A tyrosine on a loop, flanked by serines and lying beside a sheet of strands, is the landmark of this site on the small ribosomal subunit protein bS6c from red algae. The binder is an antibody Fv. Every structure and outcome here is a computed prediction, with no affinity measurement behind it.

Target: MLQTKNSQEIKLNWYETVYLIKSDLNEDRTLCIINEYKSMLTNGGAKNIILQHRGRRHLSYSIKDYRDGIYVQVNYEGNGKLVQSFEKSLRFDENIIRYLTNKQNKDNKIEG

Starting design: VH: EVTLKESGPALVKPTQTLTLTCTFSGFSLTTSGIQIGWIRQPPGKALEWLANIESSDKKYYNPSLKNRLTISKDTSKNQVVLTMTNMDPVDTATYYCARRDDDDFTVWGQGTMVTVSS VL: DIQMTQSPSSLSASVGDRVTITCLASEDVLLGLAWYQQKPGKAPKLLIYAASALQSGVPSRFSGSGSGTDYTLTISSLQPEDFATYYCQQGLENPSTFGGGTKVEIK

Binder residues are marked heavy or light, and all others belong to the target. Numbering runs sequentially along each chain and follows no antibody scheme. Each step mutates the working design, the best so far, which changes only when a variant beats it.

In terms of binding, is heavy F105L/light E93T an improvement or a regression over the starting design?

Prediction: A regression. Light E93 in CDR-L3 forms a salt bridge with R57, which neutral threonine cannot make, while heavy F105 has no lasting target contact. The variant cannot be placed reliably on the target, and either mutation could be responsible.

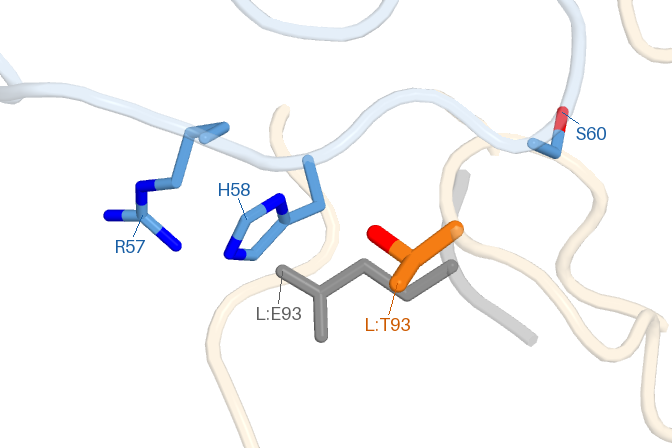
Light E93T near target R57, H58 and S60, with the old side chain gray, the new one orange and target residues blue. Throughout, dashed lines are the polar contacts of just the one model drawn; the description keeps to bonds found in a majority of the models.

Suppose heavy Y60S/light L30V is swapped in. Is that an upgrade for binding?

Prediction: No, a downgrade. Heavy Y60 rests against Y61, and light L30 against R54 and Y71. Both replacements are smaller and may give up that packing, though the modelled complex is too uncertain to show it.

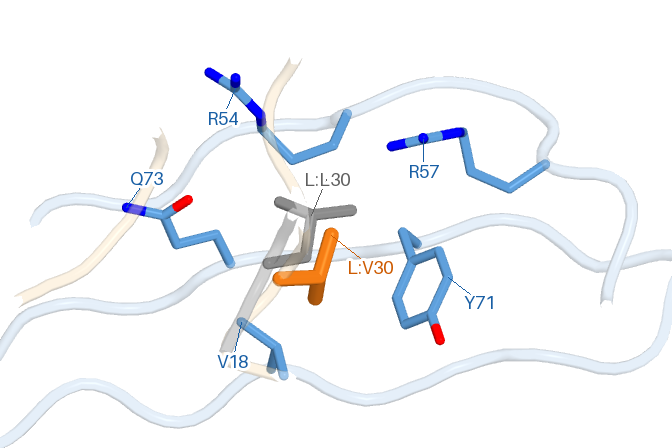
Light L30V near target V18, R54, Y71 and Q73.

If heavy K58Y is made, does binding to the target suffer?

Prediction: No, it improves greatly. The lysine in CDR-H2 holds its positive charge close to R67, whereas tyrosine lies against that arginine. Trading repulsion for packing probably explains the gain, which comes despite the loss of the light E93 salt bridge and light L92's backbone hydrogen bond to S60. This becomes the working design.

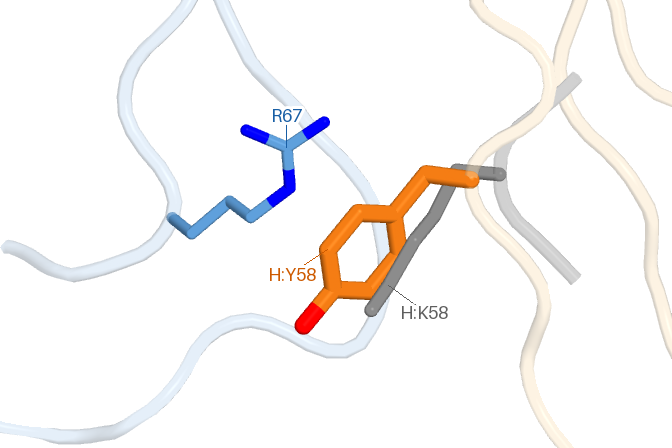
Heavy K58Y beside target R67.

Does heavy D103I show enhanced affinity over the working design?

Prediction: No, diminished. The aspartate in CDR-H3 hydrogen-bonds to Y61 and pairs with R98, while isoleucine only leans on Y61. Neighbouring heavy D102 takes over both polar contacts, but apparently does not make up the difference.

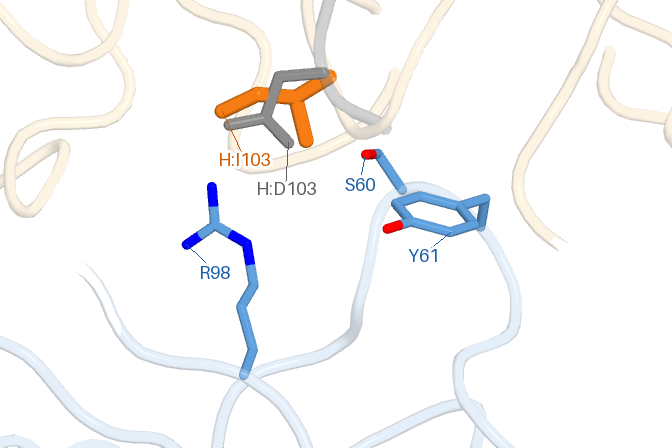
Heavy D103I near target S60, Y61 and R98.

For binding, is heavy Y60Q an improvement or a regression?

Prediction: A large regression. In the working design, this tyrosine covers S60 and Y61 and hydrogen-bonds to the S62 backbone. Glutamine offers only a bond to the S60 backbone, and heavy D103 loses its bond to Y61. This target loop seems to favor a ring's broad face over a flexible polar chain.

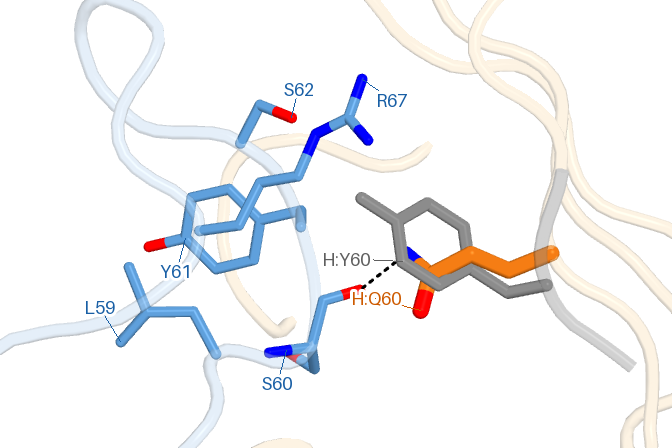
Heavy Y60Q near target S60, Y61 and S62.

Would swapping in light L31Q/light S52N be an upgrade for binding?

Prediction: No, a steep downgrade. Light L31 in CDR-L1 nestles among E16, V18, L100 and N102 on the strands, and glutamine retains only L100. In CDR-L2, light S52 hydrogen-bonds to N102, whereas asparagine finds no steady partner. Either loss could contribute.

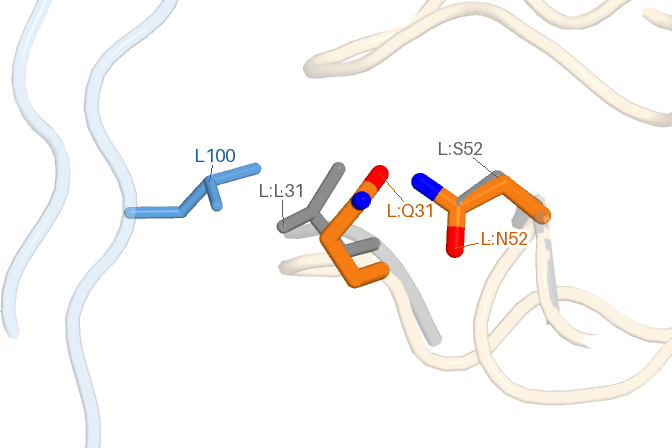
Light L31Q/light S52N near target L100, with the old binder laid onto the new pose.

If heavy E54D/light A53F is made, does binding suffer?

Prediction: Yes, severely. Heavy E54 hydrogen-bonds to both the side chain and backbone of S62. Aspartate, perhaps too short to reach, pairs with R67 instead. Light A53 has no regular contact, and phenylalanine merely grazes T101 and N102. Losing S62 is a plausible cause, but the mutations are not tested separately.

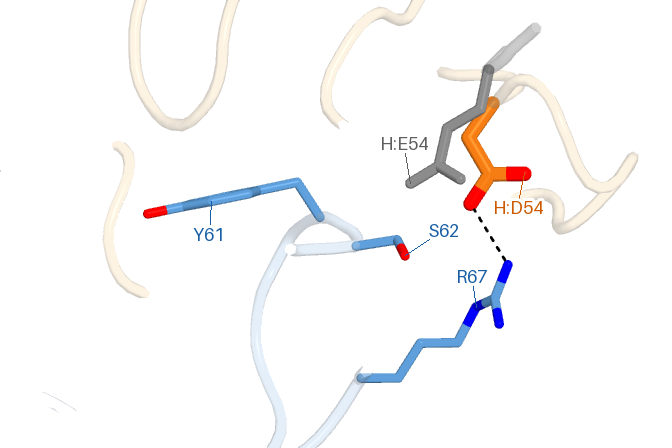
Heavy E54D near target Y61, S62 and R67.

Does heavy D102E/light A53R show enhanced affinity?

Prediction: Yes, enhanced. The longer acid at heavy 102 stays against Y61 and adds a salt bridge to R98. Arginine at light 53 reaches the T101 backbone with a hydrogen bond that alanine's side chain cannot offer. Extra reach may help at either position, and both mutations enter the working design.

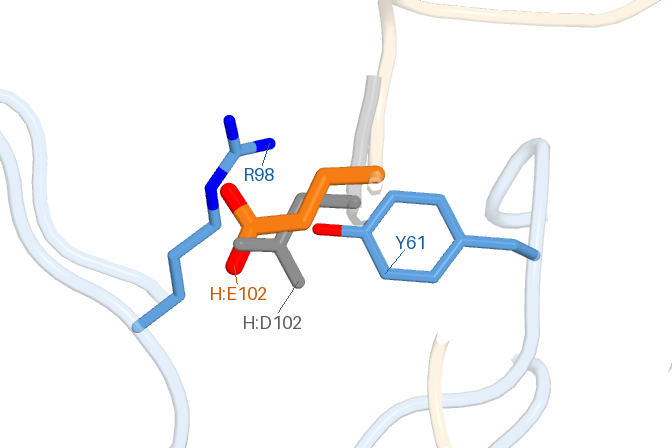
Heavy D102E near target Y61 and R98.

In terms of binding, is light L30W/light N94L an improvement or a regression?

Prediction: A large regression. Tryptophan meets the same residues as light L30 now does: V18, R54, Y71 and Q73. Leucine at light 94 gives up the asparagine's hydrogen bond to the S60 backbone, although it gains packing and a backbone bond with H58. Heavy E102 also loses its salt bridge. Crowding or lost polar contacts may outweigh the added packing.

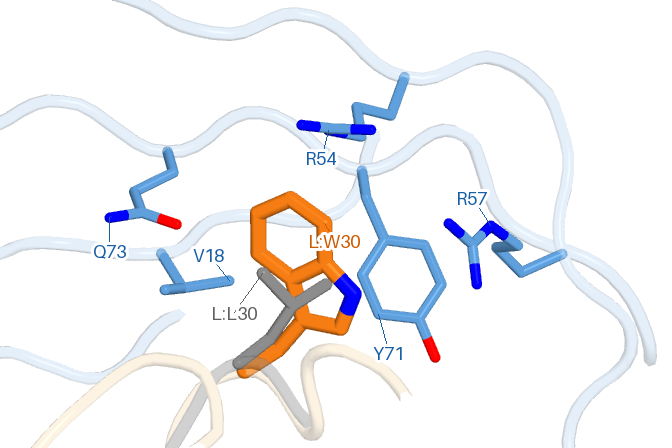
Light L30W near target V18, R54, Y71 and Q73.

Suppose light L31N is swapped in. Is that an upgrade for binding?

Prediction: No, a major downgrade. Asparagine hydrogen-bonds to E16 but abandons the leucine's packing, including that against V18 and L100. The heavy E102 salt bridge disappears too. As with glutamine earlier, a polar amide seems a poor cover for this partly hydrophobic patch, and here the mutation stands alone.

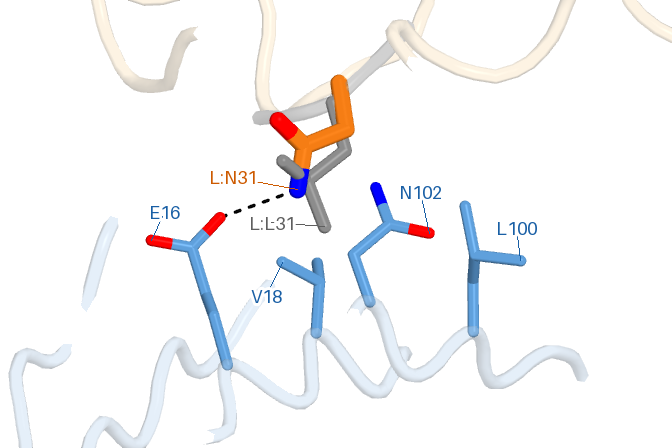
Light L31N near target E16, V18, L100 and N102.

If light G32I is made, does binding suffer?

Prediction: No, it improves. Glycine has no side chain and makes no stable contact here, while isoleucine reaches Y71. Hydrophobic contact with that tyrosine probably supplies the gain, even though heavy E102 loses its salt bridge to R98. The mutation is carried forward.

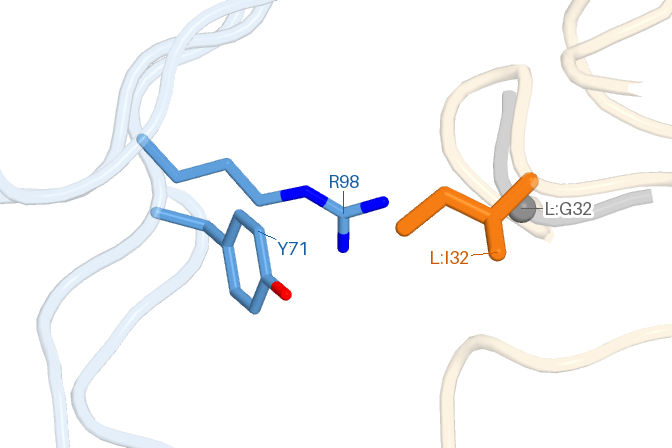
Light G32I near target Y71 and R98.

Does light S52Y show enhanced affinity over the working design?

Prediction: No, diminished. Tyrosine exchanges the serine's hydrogen bond to N102 for one to the T101 backbone, and lies against both residues. The small serine's bond may be worth more than the added surface. Asparagine at this position also loses it.

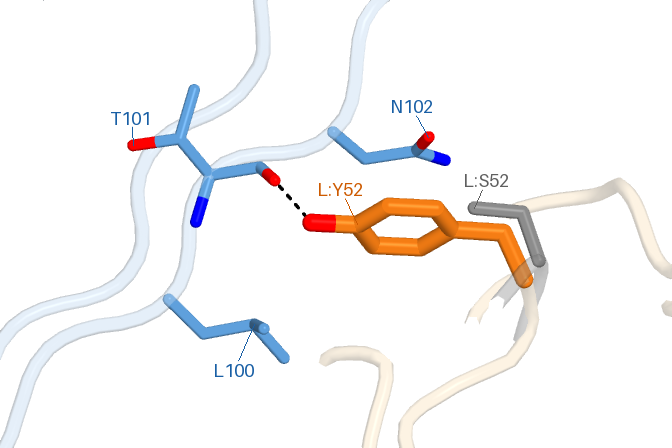
Light S52Y near target L100, T101 and N102.

For binding, is light G91A an improvement or a regression?

Prediction: Neither; it performs on par. This CDR-L3 position bonds to S60 through its backbone, which alanine does too. Light I32 picks up contact with R98 to no evident benefit, and the working design keeps glycine.

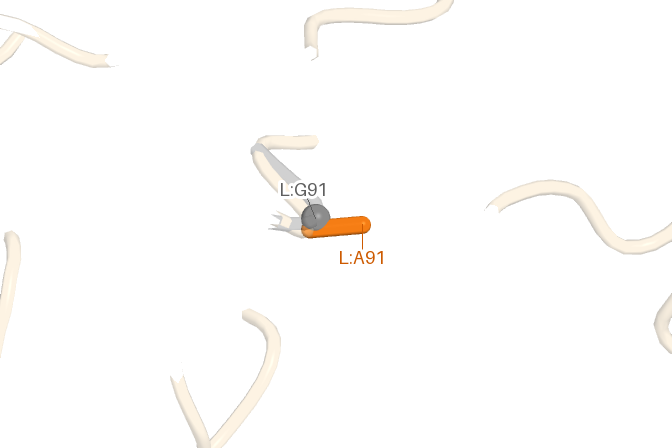
Light G91A, with no target residue close enough to be drawn.

Would swapping in heavy E102V be an upgrade for binding?

Prediction: No, a downgrade. Both side chains rest on Y61, and the glutamate has no salt bridge in the working design, so direct contacts do not explain the result. A negative charge near R98 may still help at a distance.

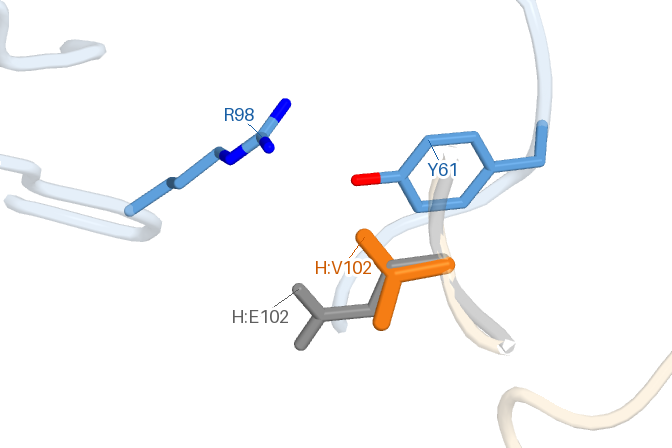
Heavy E102V near target Y61 and R98.

If heavy E54K/heavy Y60W is made, does binding suffer?

Prediction: Yes, greatly. The original pair holds the loop from S60 to S62. Lysine reverses a charge near R67 and cannot accept hydrogen bonds as glutamate does, while tryptophan may be too bulky. No dependable structure emerges for this variant, so both ideas remain conjecture.

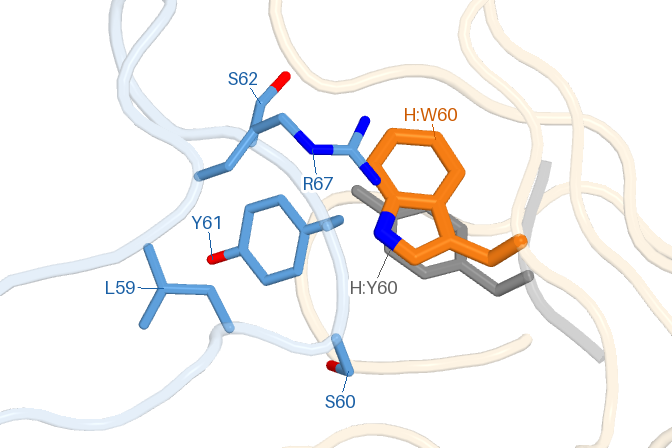
Heavy Y60W near target S60, Y61, S62 and R67.

The best design overall carries heavy K58Y/heavy D102E/light G32I/light A53R. It is predicted to bind far better than the start, and its interface is modelled with confidence.

Final design: VH: EVTLKESGPALVKPTQTLTLTCTFSGFSLTTSGIQIGWIRQPPGKALEWLANIESSDYKYYNPSLKNRLTISKDTSKNQVVLTMTNMDPVDTATYYCARRDEDDFTVWGQGTMVTVSS VL: DIQMTQSPSSLSASVGDRVTITCLASEDVLLILAWYQQKPGKAPKLLIYAASRLQSGVPSRFSGSGSGTDYTLTISSLQPEDFATYYCQQGLENPSTFGGGTKVEIK

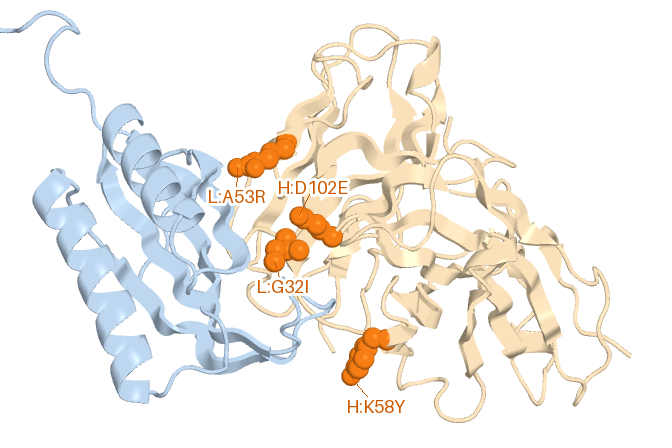
The whole final complex, with the target pale blue, the binder pale orange and side chains that differ from the start as orange spheres.

Along the target loop around Y61, the predictions favor tyrosine at heavy 60 for packing, and tyrosine over lysine at heavy 58 beside R67. Near R98 they favor acids at heavy 102 and 103. Heavy E54 and light N94 supply hydrogen bonds to the flanking serines, although their value is inferred only from paired mutations.

On the strands, the predictions favor medium-sized hydrophobic side chains: leucine at light 31 over V18 and L100, isoleucine at light 32 against Y71 and, less certainly, leucine at light 30. Serine suits light 52 beside N102, and arginine at light 53 may help by reaching the T101 backbone. They argue against positive charge beside R67, polar amides at light 31 or heavy 60, hydrophobic replacements for the acids at heavy 102 and 103, and extra bulk that displaces an existing hydrogen bond.